# Fitting a minibinder to a bacterial MAPEG family protein

How can a small protein grip a surface that is mostly greasy helix? This site on a bacterial MAPEG family protein offers nonpolar side chains interrupted by small serines and glycine, with a few polar and charged groups alongside. Nonpolar contact depends on matching shapes, while polar groups need partners at the right distance and angle.

The target sequence is: MSNTAIALLGFTSWTLLLASTIAMMRGFLSMKGDHALNSYSPDGADVSAFSNRLCRAHANCLENLPLFAVIGLYALITQQTSALDSLALVLLAARIGQSTIHLISTSVVAVMLRASFFSVQLGLMAWFIFNLI

The starting binder, with 78 residues and three helices, is: KRRRERTRREIEIIKEILLAILKSIIKSGGFSPKDTKFLIFLFFFVPFFPEAIFDYVYDDDDDDEEEEEKIEEFAEWF

The two are predicted to dock like this:
Amino acid sequence: MSNTAIALLGFTSWTLLLASTIAMMRGFLSMKGDHALNSYSPDGADVSAFSNRLCRAHANCLENLPLFAVIGLYALITQQTSALDSLALVLLAARIGQSTIHLISTSVVAVMLRASFFSVQLGLMAWFIFNLI
Amino acid sequence: KRRRERTRREIEIIKEILLAILKSIIKSGGFSPKDTKFLIFLFFFVPFFPEAIFDYVYDDDDDDEEEEEKIEEFAEWF
């Protein structure tokens, strides 16, 4: 399996993990009677500060998954994974790093570090597109 | 002002982290010369984002509340 395919599935799996964690937290809280099933705010702020960070981190992954998915799938379908393969795992590592920092902290340093990791991802996606055109 | 100085030192730490990451990636090997040049170029420009955020957030005329609002504004994007 190419590094492009590994990174694509890895990005998707990471996003799925975050979404699953949100769903399990909400299910557990509802079974305890702490929240009605139909009461949850989309941003998670009604539950806890951590729930808010988790929901925001998931949203950021979900907003960017289509960008990488289109690039990666196009490369796979057209047999051009060589345009991505050497750097695809760097993109995945930066995404996991960004999300992890988001879950851990809201400090100014954390925001700046998240911005740095995100810019690496944007630069890589632009590079991949350039290599595919 | 003390917050500004602390944040300045923290930005220098971020730059060191990014450089260490770049060195680790390049040391792992297996990259074409083209990809290696692109990684170096990319990591050279990445620290400009923390610098730009710093300059925007820490305006001399802003109070602590205004600085906090500006950080929250940027946090929405990342």

All structures and shifts in binding here come from computation, not experiment. Each mutant changes the binder and is compared with the incumbent, the best design so far, from which it is made.

## The nonpolar face and the tail

Is the binder predicted to bind worse after Val46 to Leu?

Result: Yes, it is predicted to bind worse. Val46, in the second helix, rests against target Ser116, whereas the leucine mutant cannot be placed reliably on the target. A longer side chain may not fit where the helices come close. The starting design stays the incumbent.

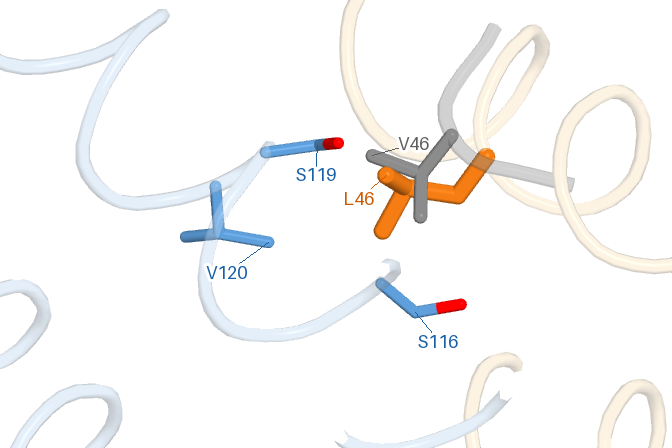
Val46 to Leu near target Ser116, Ser119 and Val120, with the old side chain gray, the new one orange and the target's residues blue. Only one of the repeated predictions is pictured each time, with dashes for its possible hydrogen bonds; only those that persist from model to model count as bonds in the text.

Can you tell how predicted binding shifts, if at all, with Glu10 to Arg, Ile21 to Val and Ile53 to Leu?

Result: It shifts far downward. In the first helix, Glu10 meets target Val109 and Ile21 meets target Phe117; in the second, Ile53 meets target Met112. The mutant reverses a charge and reshapes both nonpolar side chains, and with no dependable pose the blame cannot be divided.

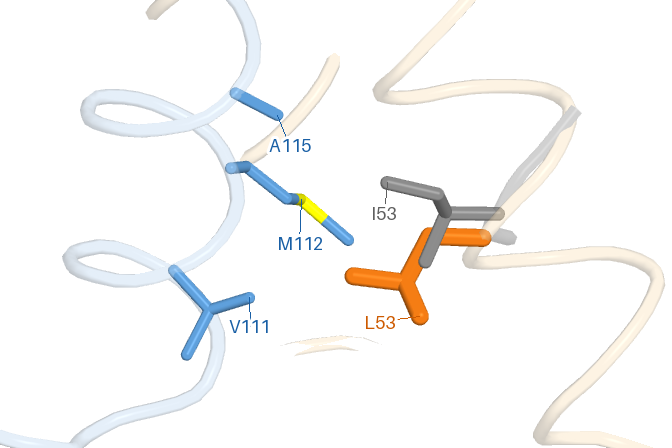
Ile53 to Leu beside target Val111, Met112 and Ala115.

Which direction does predicted affinity move with Phe38 to Arg and Phe78 to Val?

Result: Steeply downward. Phe38, in the second helix, lies across target Gly123, Leu124 and Trp127. The terminal Phe78 covers target Arg114, Ala115 and Phe118, with a backbone hydrogen bond to Gln98. No convincing complex emerges, plausibly because a charge replaces one ring and a much smaller group replaces the other.

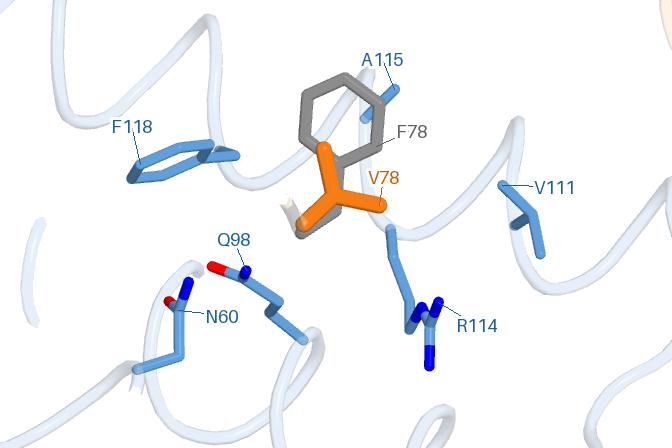
Phe78 to Val among target Gln98, Arg114, Ala115 and Phe118.

Do Phe38 to Tyr and Phe49 to Tyr together favor or disfavor modelled binding?

Result: They strongly disfavor it, and the mutant's position is uncertain. Both rings sit in the second helix, Phe38 against the target's Trp127 patch and Phe49 against target Ser119. Each gains only a hydroxyl, which could be costly if buried without a partner.

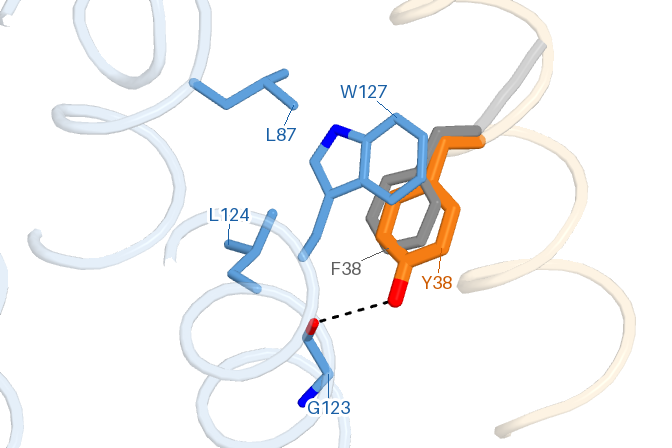
Phe38 to Tyr near target Gly123, Leu124 and Trp127.

Does predicted binding rise after Phe31 to Met, Phe43 to Val and Phe78 to Tyr?

Result: No, it falls sharply, leaving no trustworthy pose. Phe31, in the loop after the first helix, touches target Ser86 and Leu87; Phe43, in the second helix, touches target Val120; and Phe78 anchors the tail. Lost bulk at 43 or the hydroxyl at 78 might matter, but neither is tested alone.

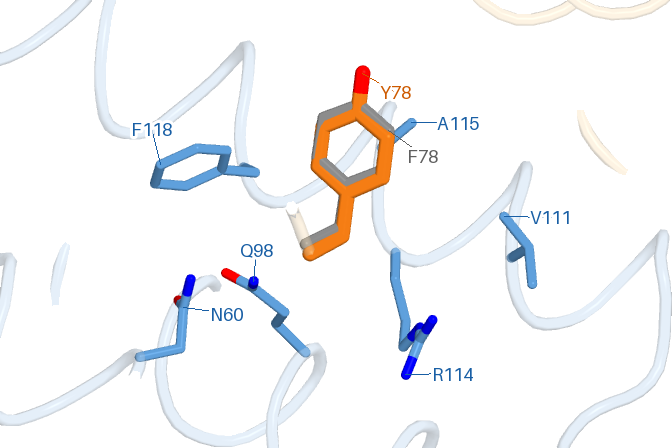
Phe78 to Tyr among target Gln98, Arg114, Ala115 and Phe118.

## The connecting loop and the third helix

Is Phe31 to Leu expected to bind worse than the incumbent?

Result: No, it is expected to bind better, and this mutant becomes the incumbent. Leucine keeps the ring's contacts with target Ser86 and Leu87. Nearby, binder Leu42 reaches target Gly123 while Phe38 leaves target Leu124. The smaller side chain may let the second helix settle differently.

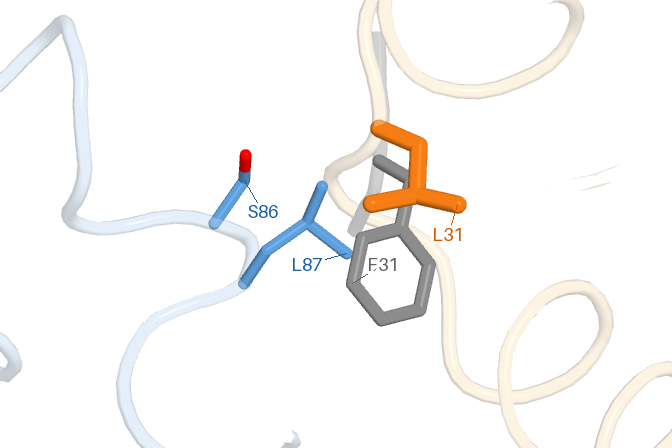
Phe31 to Leu against target Ser86 and Leu87.

How does computed binding shift, if at all, with Ile71 to Val and Ala75 to Asp?

Result: It shifts a long way down. In the third helix, Val71 keeps target Val108 and adds Val111. Asp75 trades alanine's backbone hydrogen bond to target Arg114 for a salt bridge, and gains hydrogen bonds to target Arg56 and His102. The first helix, however, loses contacts with target Val109, Met112 and Ser116, which may outweigh those local gains.

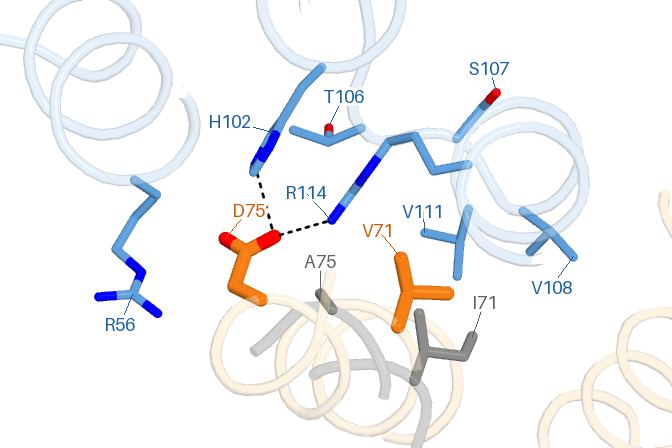
Ala75 to Asp and Ile71 to Val near target Arg56, His102, Val108, Val111 and Arg114.

Which way does expected affinity move with Glu76 to Asp and Phe78 to Trp?

Result: Downward. Either acid at 76, in the third helix, only grazes target Arg56. Trp78 keeps the phenylalanine's partners, adds packing on target Val111, and gains backbone hydrogen bonds with target His102 and Arg114. These richer contacts do not explain the decline.

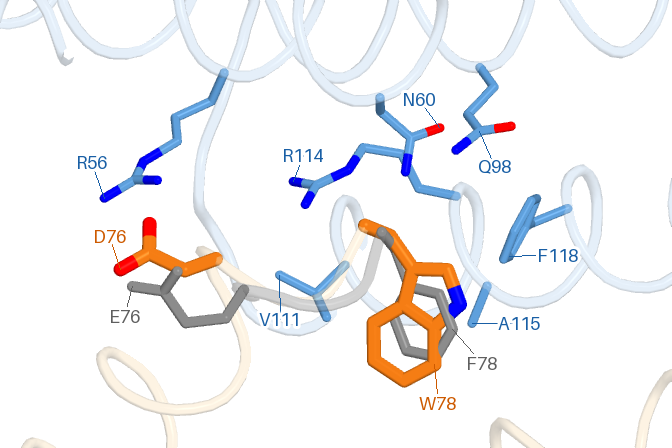
Phe78 to Trp and Glu76 to Asp near target Arg56, Gln98, Arg114 and Phe118.

## The second helix and its neighbors

Do Lys34 to Arg and Phe43 to Tyr favor or disfavor predicted binding?

Result: They disfavor it heavily, and the binder finds no clear placement. In the incumbent's second helix, Lys34 leans on target Trp127 and Phe43 on target Val120. Arginine preserves the charge, whereas tyrosine brings a polar group to a greasy contact, making it the likelier, though unproven, culprit.

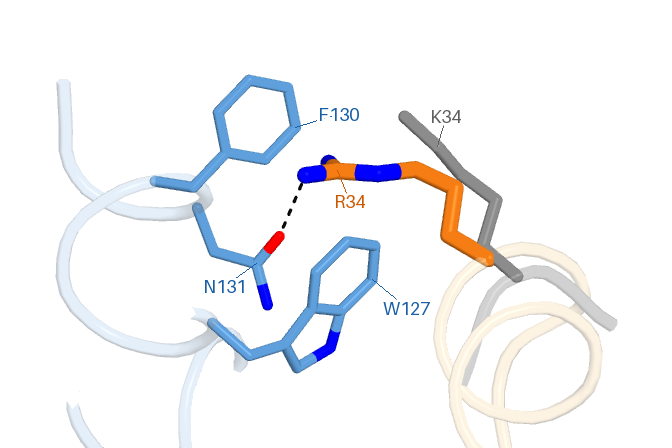
Lys34 to Arg near target Trp127, Phe130 and Asn131.

Does modelled binding rise after Leu42 to Met, Trp77 to His and Phe78 to Tyr?

Result: No, it falls a great deal. Leu42, in the second helix, spans target Val120, Gly123 and Leu124. Trp77, ending the third, brushes target Asn60 and Phe118. No reliable complex shows what their replacements do. Tyr78 again accompanies a large loss, but again has company.

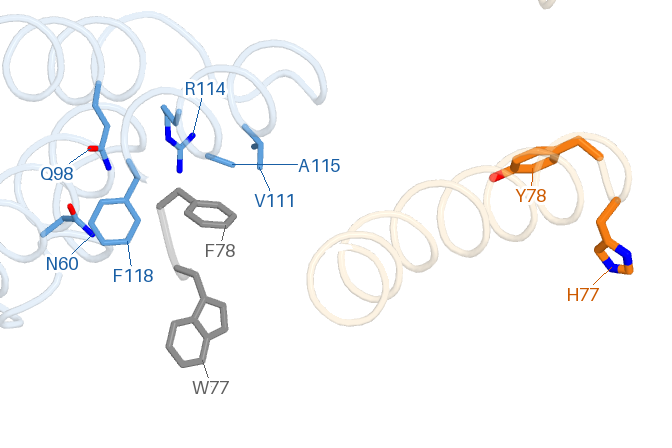
Phe78 to Tyr and Trp77 to His, laid onto the incumbent's pose, near target Asn60, Gln98, Arg114 and Phe118.

Is the binder predicted to be weaker after Ile25 to His, Phe38 to Leu and Phe49 to Trp?

Result: Yes, predicted binding is far weaker, and the pose is unresolved. Ile25, in the first helix, meets target Val90, an unpromising partner for polar histidine. Leucine offers target Gly123 and Trp127 less surface than Phe38 does, and tryptophan could crowd target Ser119. Any of these might contribute.

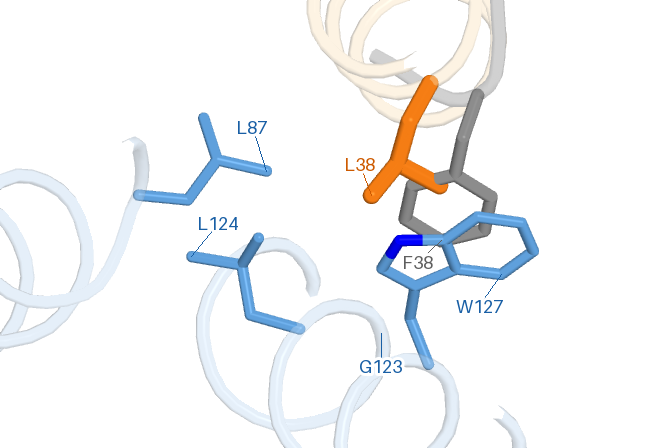
Phe38 to Leu near target Gly123, Leu124 and Trp127.

## The edges of the interface

Can you say how predicted binding shifts, if at all, with Glu10 to Ala and Ala75 to Asp?

Result: It shifts upward, giving a new incumbent. Ala10 still touches target Val109, without placing a charge beside it. Asp75 again forms a salt bridge with target Arg114 and hydrogen bonds with Arg56 and His102. Binder Ile53, Phe74 and Phe78 gain target Val111, while Ile14 loses target Val109 and Ile21 loses target Phe117. Since Asp75 fares badly with Val71, its value may depend on its companion, or Ala10 may supply the gain.

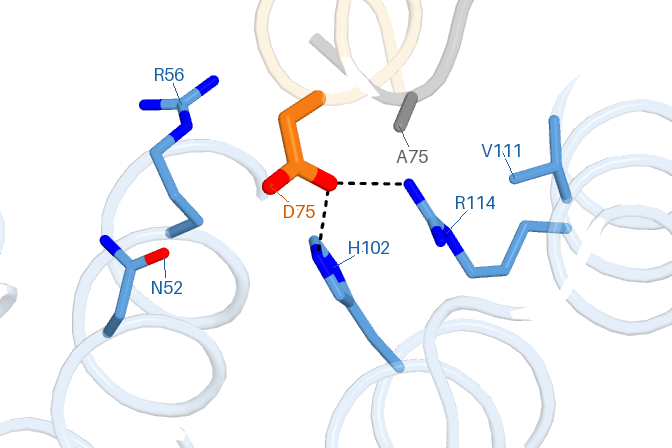
Ala75 to Asp near target Arg56, His102 and Arg114.

Which direction does computed affinity take with Ile25 to Met and Lys34 to Arg?

Result: Sharply downward. Met25 has no lasting contact where isoleucine meets target Val90. Arg34 stays on target Trp127 but lacks lysine's hydrogen bond to target Asn131, and binder Leu18 leaves target Ser116. Either change could be loosening this end of the interface.

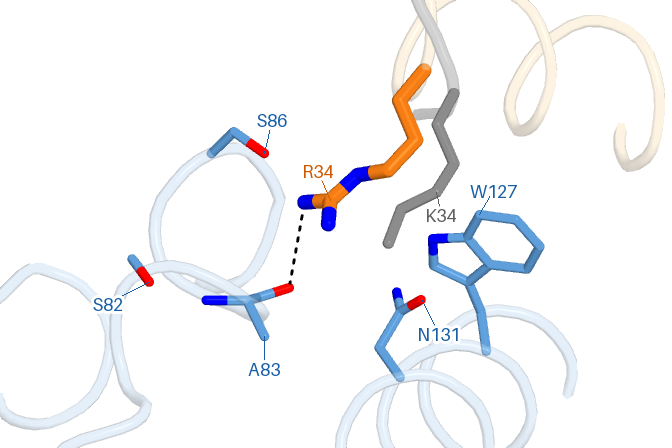
Lys34 to Arg near target Ser86, Trp127 and Asn131.

Does Asp35 to Glu favor or disfavor predicted binding?

Result: It greatly disfavors it. Asp35, early in the second helix, hydrogen-bonds to target Ser86 and Trp127 and touches Leu87; glutamate keeps only Ser86. Binder Lys34 also loses target Asn131, Phe38 loses target Gly123, and Asp75 no longer packs against target Arg56. The extra methylene probably puts the carboxylate out of register.

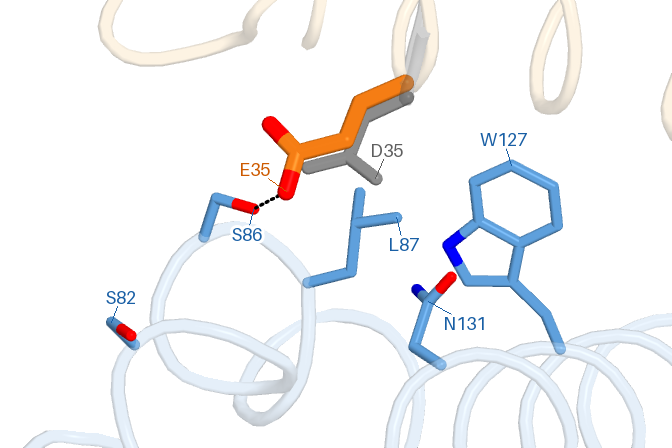
Asp35 to Glu near target Ser86, Leu87 and Trp127.

Does expected binding rise after Thr7 to Val, Asp35 to Glu and Glu76 to Arg?

Result: Yes, it rises, and all these changes pass into the incumbent. Val7, in the first helix, keeps target Met112 and adds Val108, nonpolar partners that suit a methyl in place of a hydroxyl. Arg76 makes a backbone hydrogen bond with target Arg56, which glutamate hardly reaches. Glu35 again holds only target Ser86, and Lys34 again loses target Asn131. Because Glu35 alone is predicted to hurt, Val7, Arg76 or both apparently more than compensate.

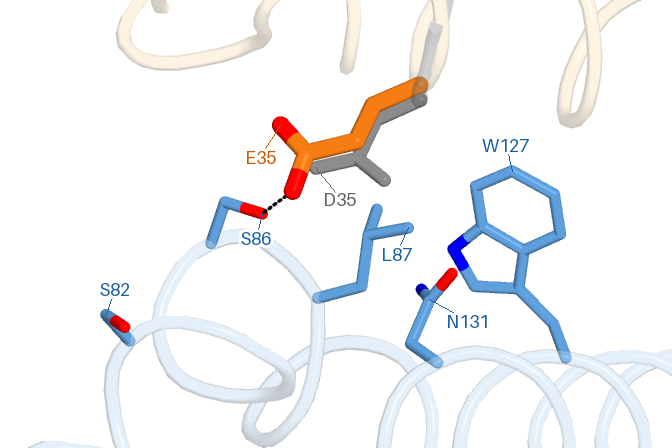
Asp35 to Glu beside target Ser86, Leu87, Trp127 and Asn131.

## Along the first and second helices

Is Leu18 to Met predicted to bind worse than the incumbent?

Result: No, predicted binding is about the same, and the incumbent stays. Met18, in the first helix, keeps target Ser116 and reaches Phe117, which binder Ile21 also regains. Methionine's flexibility may offset the added contact.

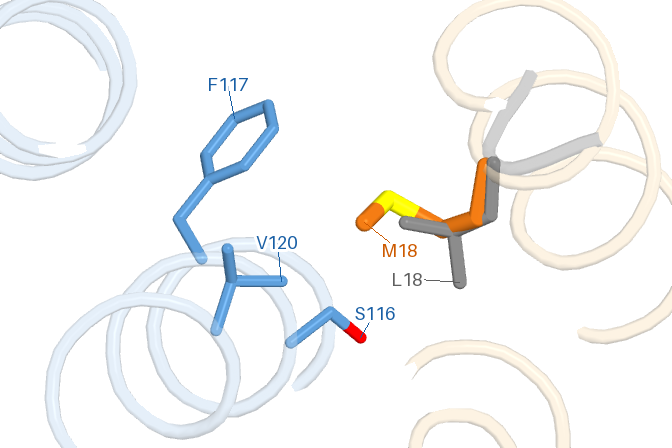
Leu18 to Met near target Ser116, Phe117 and Val120.

How does modelled binding shift, if at all, with Ile13 to Glu, Lys37 to Asp and Pro50 to Leu?

Result: It shifts downward. Positions 13 and 37, in the first and second helices, make no persistent target contact before or after. Leu50 keeps proline's partner, target Met112, but neighboring Phe49 loses target Ser119 and Ile53 loses target Val111 and Met112, even as Asp75 gains contacts. Removing proline may reshape the second helix, though the added negative charges could also matter.

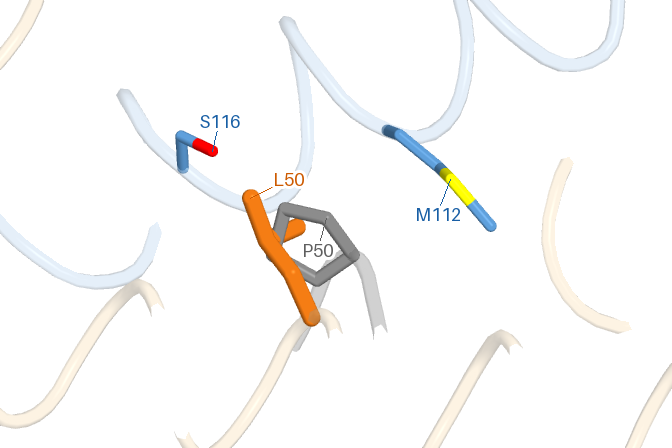
Pro50 to Leu near target Met112 and Ser116.

Which way does predicted affinity move with Lys34 to Arg?

Result: It stays roughly put, so lysine remains. Lys34 rests on target Trp127, while arginine only skims Trp127 and Phe130. This tolerance casts suspicion on arginine's earlier companions, Tyr43 and Met25, although the present incumbent has already lost the bond to target Asn131 and may be more forgiving.

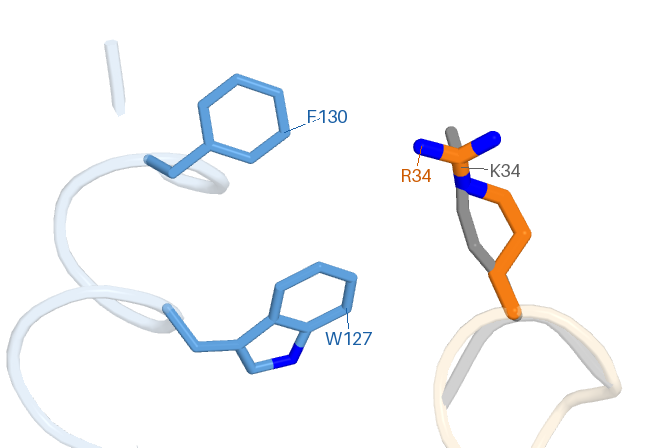
Lys34 to Arg beside target Trp127 and Phe130.

## What this target wants from a binder

The best design carries Thr7 to Val, Glu10 to Ala, Phe31 to Leu, Asp35 to Glu, Ala75 to Asp and Glu76 to Arg. It is predicted to bind far better than the starting design, with a confidently modelled interface.

Its sequence is: KRRRERVRRAIEIIKEILLAILKSIIKSGGLSPKETKFLIFLFFFVPFFPEAIFDYVYDDDDDDEEEEEKIEEFDRWF

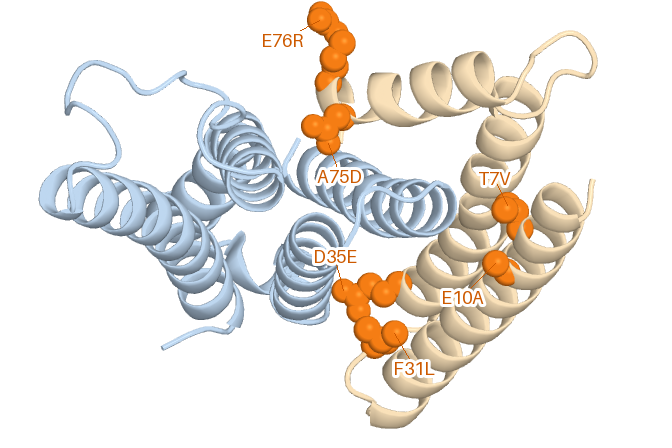
The whole final complex, with the target pale blue, the binder pale orange and side chains that differ from the start as orange spheres.

The predictions favor a closely fitted nonpolar face. Binder Val7, Ile11, Pro50, Ile53 and Phe54 gather around target Met112, with Ala10 on target Val109 and Ile71 on target Val108. Compact Val46 meets target Ser116, Leu42 and Phe43 cover target Val120, and Ile25 meets target Val90. Leucine is preferred to phenylalanine at 31, while position 18 accepts leucine or methionine. Phenylalanine is the safest choice at 38, 43, 49 and 78, although replacements there are only tested in combination.

At the polar edges, the predictions favor a design with an acid at 75, facing target Arg56, His102 and Arg114, and backbone hydrogen bonds from positions 76 to 78. Position 35 supplies an acid to target Ser86, with aspartate preferred in the only direct comparison, even though the best design has glutamate. Position 34 tolerates lysine or arginine in that design.

The predictions argue against leucine at 46 and, less conclusively, against adding hydroxyls or charges to the aromatic contacts, shortening Ile71, or replacing Ile25 or Pro50. They also caution against judging a change by its new contacts alone, since a local gain can come with lost packing elsewhere.